We begin with a nanobody of 118 residues, modelled against a helix and a neighbouring loop and strand of cellular retinoic acid binding protein from Hypocreales.

Here is the target: MQDVIVGKYRLSKTENFDAFLAEIGLGYIKRKLAQSTSPEITITRDGDRWTMVTSSALSTSEITFALGEDFPEDRQDGVSVTSNISADGNTTWTQTQKPGDGKDVTIVREFGERELRVTSTVGGVTANRVYERI

And here is the starting design: QVQLQESGGGLVQPGGSLRLSCIASGRTDSLVWMGWFRQVPGKERTFVSGIILVFDTTYYVNSVKGRFTISRDRAKNTVYLQMNSLKPEDTAVYYCAAITFNLKYYYWGQGTQVTVSS

Structure prediction before any mutation:
Amino acid sequence: MQDVIVGKYRLSKTENFDAFLAEIGLGYIKRKLAQSTSPEITITRDGDRWTMVTSSALSTSEITFALGEDFPEDRQDGVSVTSNISADGNTTWTQTQKPGDGKDVTIVREFGERELRVTSTVGGVTANRVYERI
Amino acid sequence: QVQLQESGGGLVQPGGSLRLSCIASGRTDSLVWMGWFRQVPGKERTFVSGIILVFDTTYYVNSVKGRFTISRDRAKNTVYLQMNSLKPEDTAVYYCAAITFNLKYYYWGQGTQVTVSS
Repeated sequence: MQDVIVGKYRLSKTENFDAFLAEIGLGYIKRKLAQSTSPEITITRDGDRWTMVTSSALSTSEITFALGEDFPEDRQDGVSVTSNISADGNTTWTQTQKPGDGKDVTIVREFGERELRVTSTVGGVTANRVYERI
Repeated sequence: QVQLQESGGGLVQPGGSLRLSCIASGRTDSLVWMGWFRQVPGKERTFVSGIILVFDTTYYVNSVKGRFTISRDRAKNTVYLQMNSLKPEDTAVYYCAAITFNLKYYYWGQGTQVTVSS
């Protein structure tokens, strides 16, 4: 079942992402830069460990984690958070990012045959992004 | 380790044109973005225009679209802002800015004054 998760994905649609980034606290420059690229996500697996690489023309980041276990994450906006990614069924991941001093972020990833749908929420503001499998 | 030097500011009448230049020097190999901000006394710096250096993708604040054009000369490590149809509300100190990969370092120039007045 997790075979549908491993792969490469490229951003194809986005909604309300500027408002989400503003609610996180990103300044105007960082918001413009974040929205000026089409990031790719690469997900790989080694046993119980998952690796997710997000890369674009302006940045790259990598997280390695086990489902259900807290792990430290340095967000691309420069904030260090405690993250946890859990599975809700075979094709849905729910991530929480807890910065300590700041607003918690919830990210729901729904993996389909041809696409990955990402719903990100902070402070009542929700962004939707769709990546296509490539 | 990156230095930015603006030039091209000045006094111009409404409807006129100016071209700003920004030369980057030093360790410029990790720069991924260059652009322009402007500041009116007593207010925060605001975005004007930017360019992603790898793709030459350009961005503009709505108030300058159609009037301002950002461009660059890769060989000279220089970014230009062509400002046409200038209005009094474009009066500001214009700052060149540059950003490195992973958004790690931000660099600013000293600013150049643009004054649009009759």

Residues are numbered sequentially along each chain, without an antibody scheme. Every structure, and the direction of every binding change, comes from computation with no measurement to confirm it.

Look first at the target's helix. Its Leu33 meets binder Trp33, Ile99 and Leu103, while its Tyr28 and Ile29 meet framework Phe47 and Phe37. Binder Ile52 and Tyr59 lie against target Ser36, and binder Tyr106 against target Lys30. Next door, the target's stretch from Ala57 to Thr60 receives binder Val32, Phe55, Phe101 and Asn102. We compare each mutant with the baseline, meaning the best design so far.

## Mutant 1: I99Y

I99Y puts tyrosine in CDR3, where isoleucine rests on target Leu33. The mutant is predicted to bind far worse, and the model cannot place it reliably. A large ring with a polar tip probably fits poorly in this greasy spot.

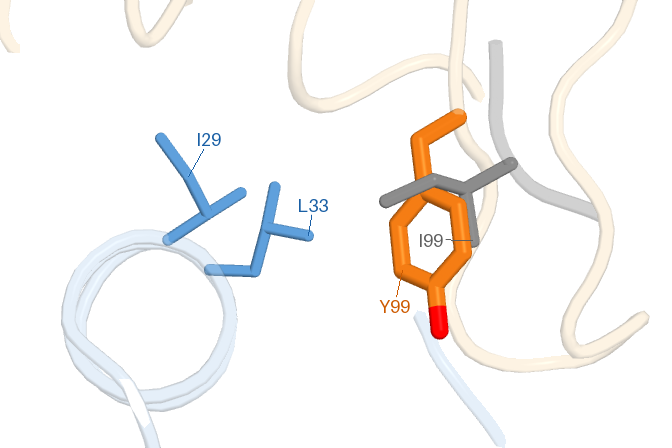
I99Y near target Ile29 and Leu33, with the old side chain gray, the new one orange and target residues blue. The close-ups each come from a single predicted structure, whose polar contacts are dashed; only those that persist from model to model count as bonds in the text.

## Mutant 2: L103I

Binder Leu103, also in CDR3, touches target Leu33, and L103I simply moves its branch point. By the model, this mutant is more likely to bind, so it becomes the baseline. Ile103 reaches target Lys30, Leu33 and Leu58. Binder Val54 picks up target Leu58, and binder Lys104 makes a backbone hydrogen bond to target Lys30, from which binder Tyr106 eases away. The new shape seems to bridge helix and loop better.

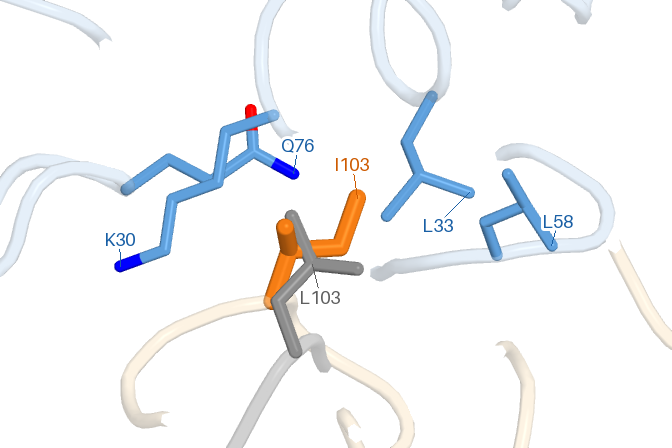
L103I with target Lys30, Leu33, Leu58 and Gln76.

## Mutant 3: V32I

In CDR1, V32I adds one carbon to a valine lying against target Leu58. Predicted binding gets worse. Ile32 touches both target Leu33 and Leu58, but binder Asn102 loses its hold on target Leu58 through Thr60, hydrogen bonds included. In this background, the extra bulk may nudge CDR3 off that backbone.

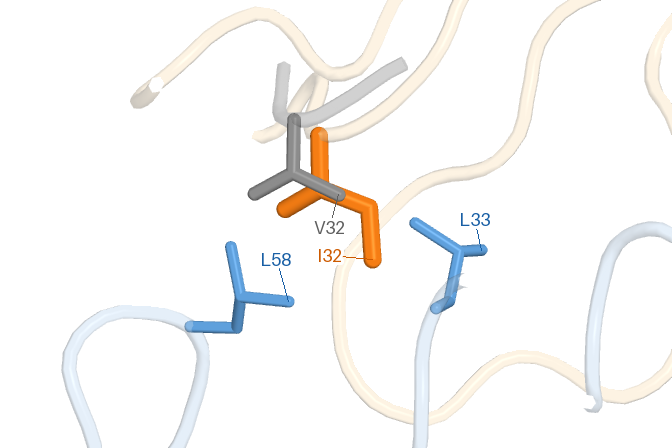
V32I beside target Leu33 and Leu58.

## Mutant 4: F55L, N102Y, Y106R

F55L removes a CDR2 ring now resting on target Ser36 and Thr37. N102Y enlarges the asparagine bonded to target Leu58 and Thr60, and Y106R puts a positive charge where tyrosine grazes target Ile29 and Lys30. The model finds this mutant far less likely to bind and offers no dependable pose. Disturbed hydrogen bonds or repulsion from the lysine could be responsible, but we cannot separate the edits.

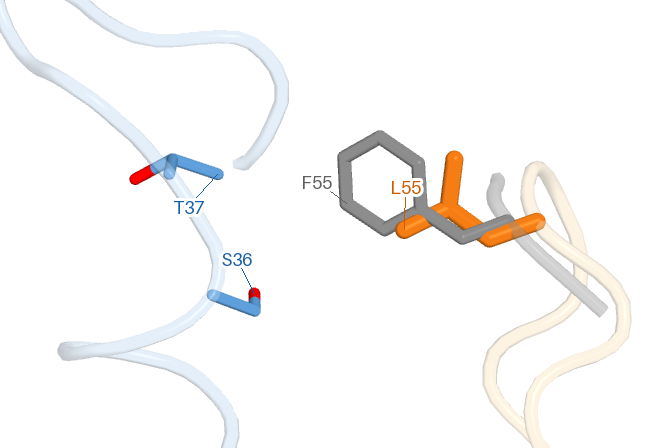
F55L laid onto the baseline's pose, near target Ser36 and Thr37.

## Mutant 5: Y59N

Binder Tyr59, in CDR2, leans on target Lys32 in this baseline, and Y59N shrinks it to an amide. The prediction is far worse binding, with no settled placement. Asparagine presumably cannot replace the broad face that a ring offers to lysine's carbon chain.

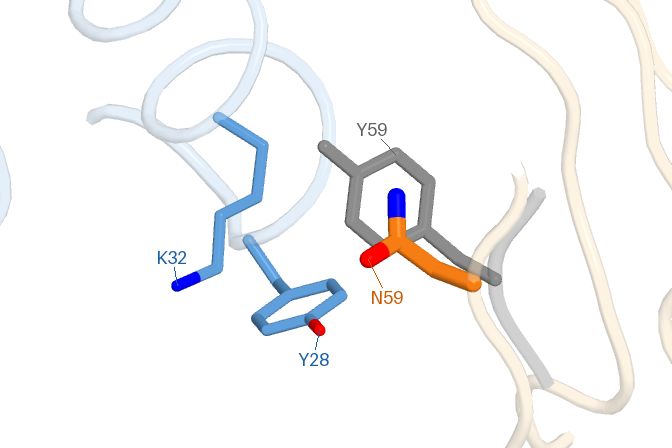
Y59N near target Tyr28 and Lys32.

## Mutant 6: S30N, V32I, I103F

S30N changes a CDR1 serine with no lasting contact, V32I returns beside target Leu58, and I103F puts a ring where isoleucine meets target Lys30, Leu33 and Leu58. Predicted binding is about the same, and the baseline stays. Phe103 touches target Leu33 and Gln76. Binder Tyr106 gains packing and a hydrogen bond with target Lys30, while binder Lys104 loses its bond there and binder Ile99 leaves target Leu33. These changes may cancel.

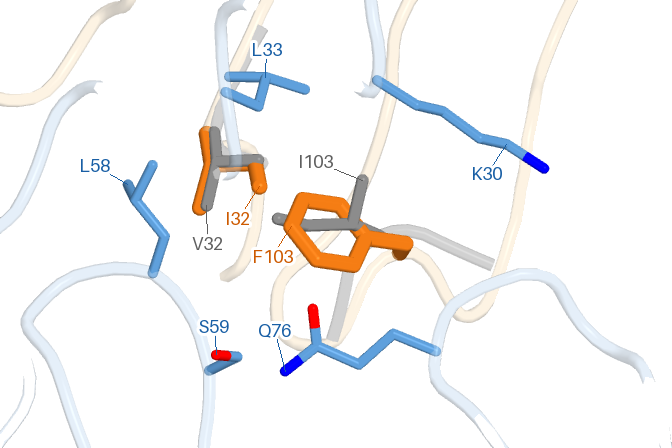
I103F and V32I among target Lys30, Leu33, Leu58, Ser59 and Gln76.

## Mutant 7: F55R, Y59W, Y105Q

F55R brings charge to the position against target Ser36 and Thr37, Y59W enlarges the ring on target Lys32, and Y105Q replaces a CDR3 tyrosine that only brushes target Lys30. Together they are predicted to bind far worse. With no trustworthy pose, we have no contacts to tell us which edit is responsible.

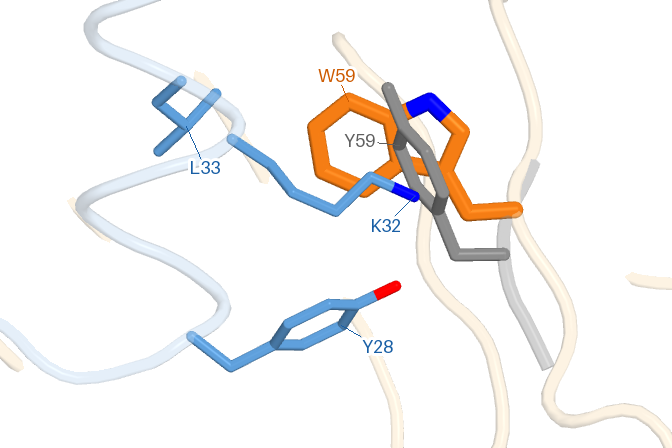
Y59W near target Tyr28, Lys32 and Leu33.

## Mutant 8: Y59W

Now take Y59W alone, replacing the tyrosine on target Lys32. By the model it is about as likely to bind, and is not kept. Trp59 spreads over target Ile29, Lys32 and Leu33, but binder Val54 leaves target Leu58 and binder Phe55 trades target Ser36 for Ala57. Since tryptophan is tolerated, the previous drop probably involves F55R, Y105Q or both.

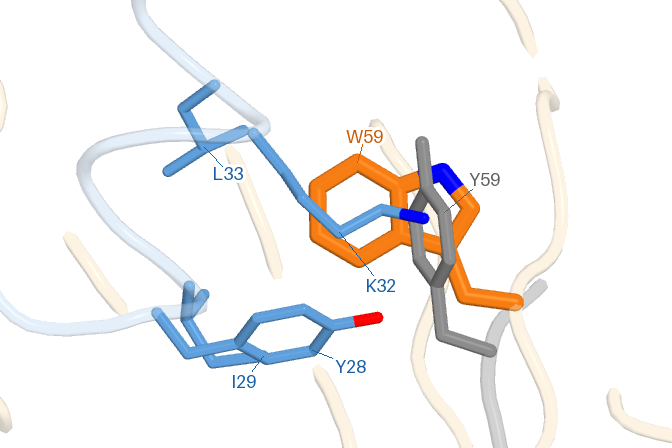
Y59W with target Tyr28, Ile29, Lys32 and Leu33.

## Mutant 9: W33M

Binder Trp33, in CDR1, covers target Ile29 and Leu33. W33M substitutes a slim, flexible chain. Binding is predicted to be far worse, and no clear pose emerges. Methionine is hydrophobic too, so the helix seems to need tryptophan's breadth and stiffness.

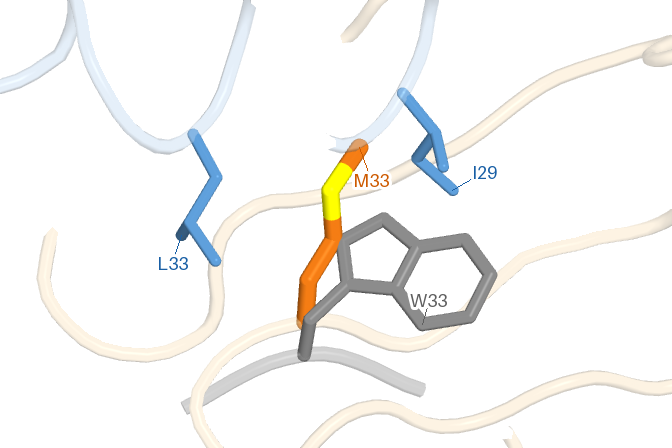
W33M opposite target Ile29 and Leu33.

## Mutant 10: F101Y, I103F, Y106V

F101Y adds a hydroxyl to the ring along target Leu58 through Thr60. I103F enlarges the residue spanning target Lys30, Leu33 and Leu58, and Y106V shortens the one skimming target Ile29 and Lys30. This mutant is less likely to bind, by the model. Tyr101 gains a hydrogen bond to the backbone of target Ser59, but Phe103 misses target Lys30 and Val106 has no lasting contact. Binder Val54 and Phe55 also lose their earlier partners, which may outweigh the gains.

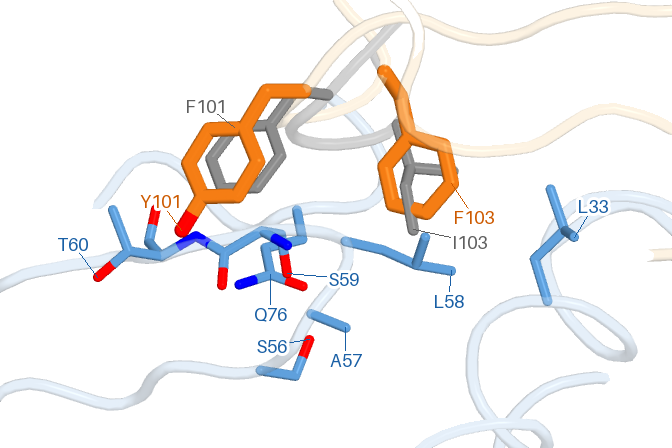
F101Y and I103F with target Leu33, Ser56 through Thr60, and Gln76.

## Mutant 11: F55W, F101Y, I103P

F55W widens the ring on target Ser36 and Thr37, F101Y returns along target Leu58 through Thr60, and I103P puts proline at the bridge between target helix and loop. Predicted binding falls sharply, leaving no reliable pose. Proline could distort CDR3 by restricting its backbone, though this mutant does not isolate it.

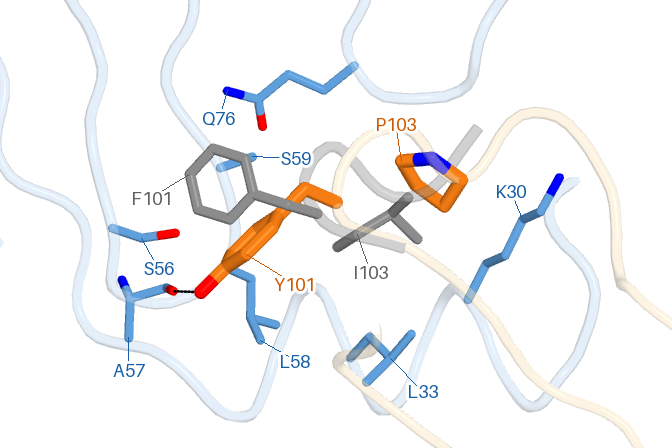
F101Y and I103P with target Lys30, Leu33, Ser56 through Ser59, and Gln76.

## Mutant 12: N102F

Binder Asn102 pairs backbone to backbone with target Leu58, touches target Ser59 and hydrogen bonds to the backbone of target Thr60. N102F makes it aromatic. The model rates binding far less likely and cannot settle on a pose. Phenylalanine's side chain makes no hydrogen bonds, and its bulk probably keeps the backbones apart.

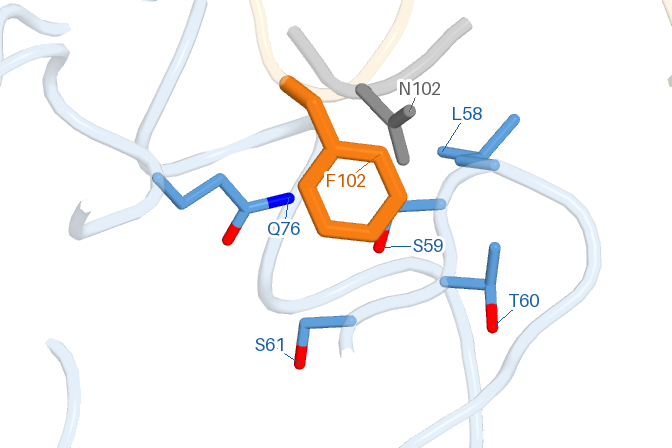
N102F laid onto the baseline's pose, near target Leu58 through Ser61 and Gln76.

## Mutant 13: Y106T

Y106T replaces the CDR3 tyrosine that just skims target Ile29 and Lys30. It is predicted to bind far worse. Thr106 still grazes target Lys30, and the binder adds contacts on the helix, but its Ile103 lets go of target Leu58. A short, branched residue may reshape CDR3, although the contacts hardly explain so large a drop.

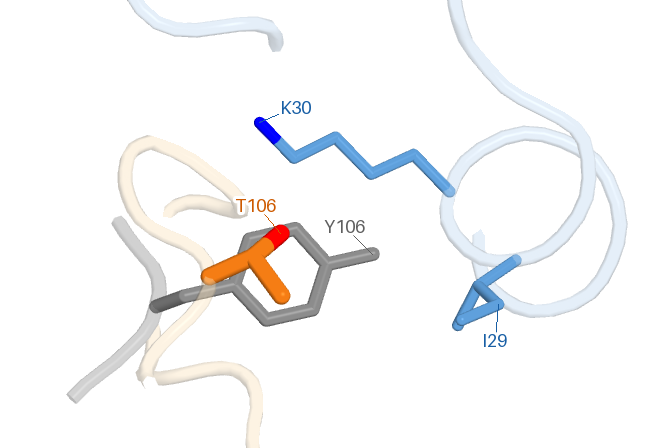
Y106T beside target Ile29 and Lys30.

## Mutant 14: V32I, Y59W, I103F

Here we combine V32I at target Leu58, Y59W at target Lys32, and I103F at target Lys30, Leu33 and Leu58. The combination is predicted to bind better, and all three edits enter the baseline. Ile32 stays on target Leu58, Trp59 covers target Ile29, Lys32 and Leu33, and Phe103 spans both target leucines. Binder Tyr106 regains target Lys30 as binder Lys104 loses its bond there. Recall that V32I alone lowers predicted binding and Y59W alone leaves it level. The larger side chains apparently fit as a set.

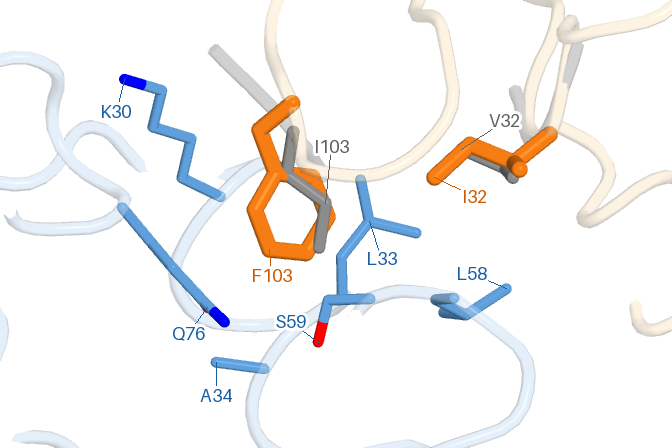
I103F and V32I among target Lys30, Leu33, Ala34, Leu58, Ser59 and Gln76.

## Mutant 15: W33F, W59D, N102T

W33F trims the ring on target Ile29 and Leu33, W59D replaces the ring over those residues and target Lys32 with an acid, and N102T alters the partner of target Leu58 through Thr60. By the model, binding becomes far less likely, with no convincing pose. Lost hydrophobic cover and disrupted hydrogen bonding could both contribute.

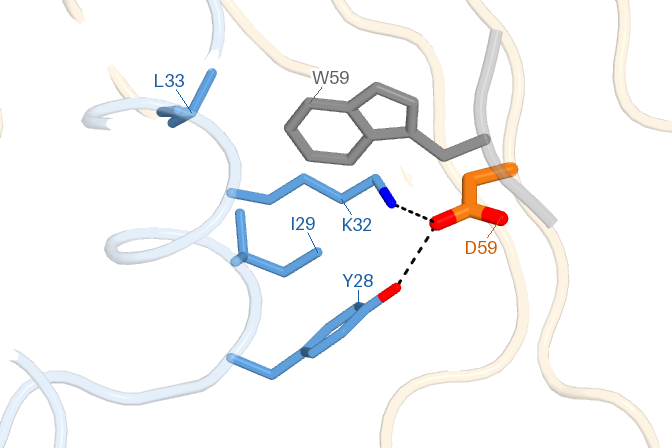
W59D near target Tyr28, Ile29, Lys32 and Leu33.

## Mutant 16: T57R

Binder Thr57, in CDR2, has no regular target partner, and T57R makes it long and positive. The prediction is worse binding. Arg57 only brushes target Ser36, while binder Ile99 loses target Leu33. The arginine seems to offer too little to offset that loss.

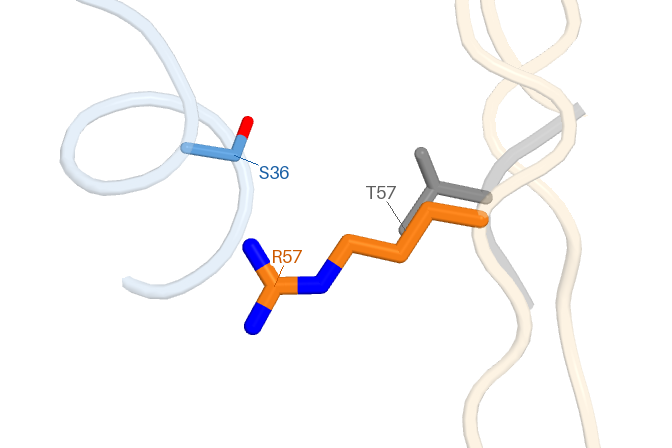
T57R near target Ser36.

## Mutant 17: S30N

S30N now comes alone, at a CDR1 serine that stands clear of the target. Predicted binding is essentially unchanged, and we keep the serine. Asn30 finds no steady partner either, which probably explains the indifference.

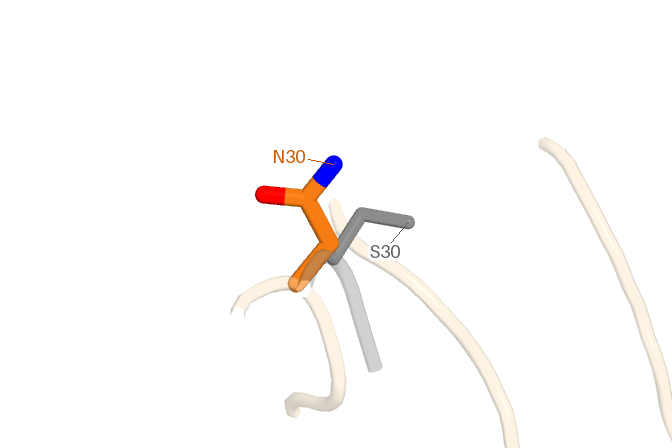
S30N, with no target residue close enough to draw.

## Mutant 18: Y106M

Binder Tyr106 now rests on target Lys30, and Y106M exchanges its ring for an unbranched chain. This mutant is predicted to bind better and becomes the baseline. Met106 makes no lasting contact itself, but binder Phe103 gains packing on target Lys30 and Ala34, plus a backbone hydrogen bond to that lysine. Methionine may let CDR3 settle against the helix in a way threonine does not, though their baselines differ.

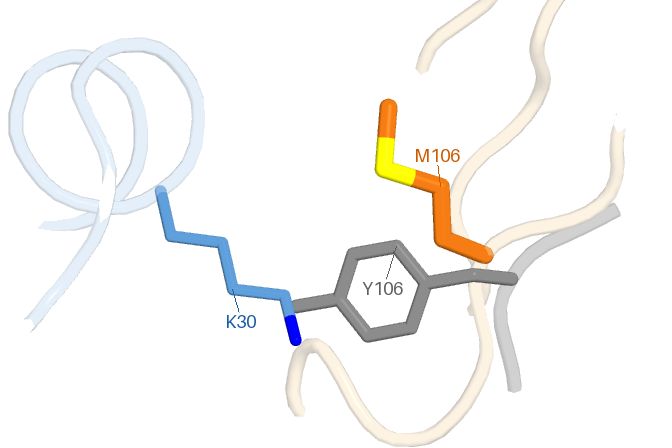
Y106M near target Lys30.

## The design and its target

The best design overall carries V32I, Y59W, L103F (by way of isoleucine) and Y106M. It is predicted to bind far better than the start, with a confidently modelled interface.

Here is its sequence: QVQLQESGGGLVQPGGSLRLSCIASGRTDSLIWMGWFRQVPGKERTFVSGIILVFDTTWYVNSVKGRFTISRDRAKNTVYLQMNSLKPEDTAVYYCAAITFNFKYMYWGQGTQVTVSS

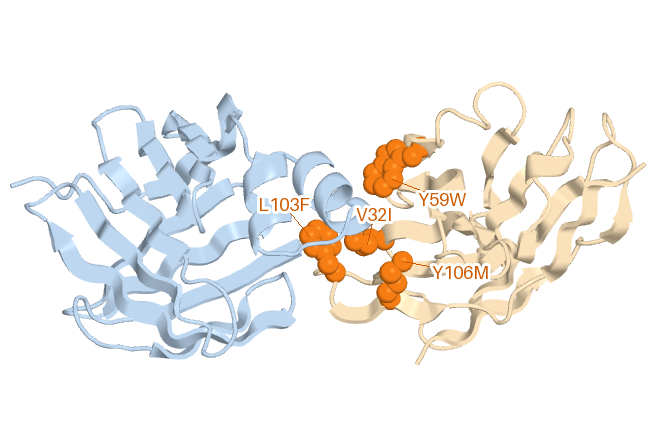
The whole final complex, with the target pale blue, the binder pale orange and side chains that differ from the start as orange spheres.

So what does this target want? The predictions favor broad hydrophobic cover over its Ile29, Leu33 and Leu58. On the binder, that means tryptophan at 33, isoleucine at 99, a large aromatic at 59, and a hydrophobic residue at 103 that reaches both helix and loop, with Ile32, Trp59 and Phe103 favored together. Binder Phe37, Phe47, Phe55 and Phe101 surround this core, and the small, polar Asn102 holds the target's backbone.

The predictions argue against slimming binder positions 33 or 59, putting rings at 99 or 102, or adding arginine at 57. At binder position 106 they favor methionine and disfavor threonine, so even a residue with little direct contact needs to be chosen with its neighbours in mind.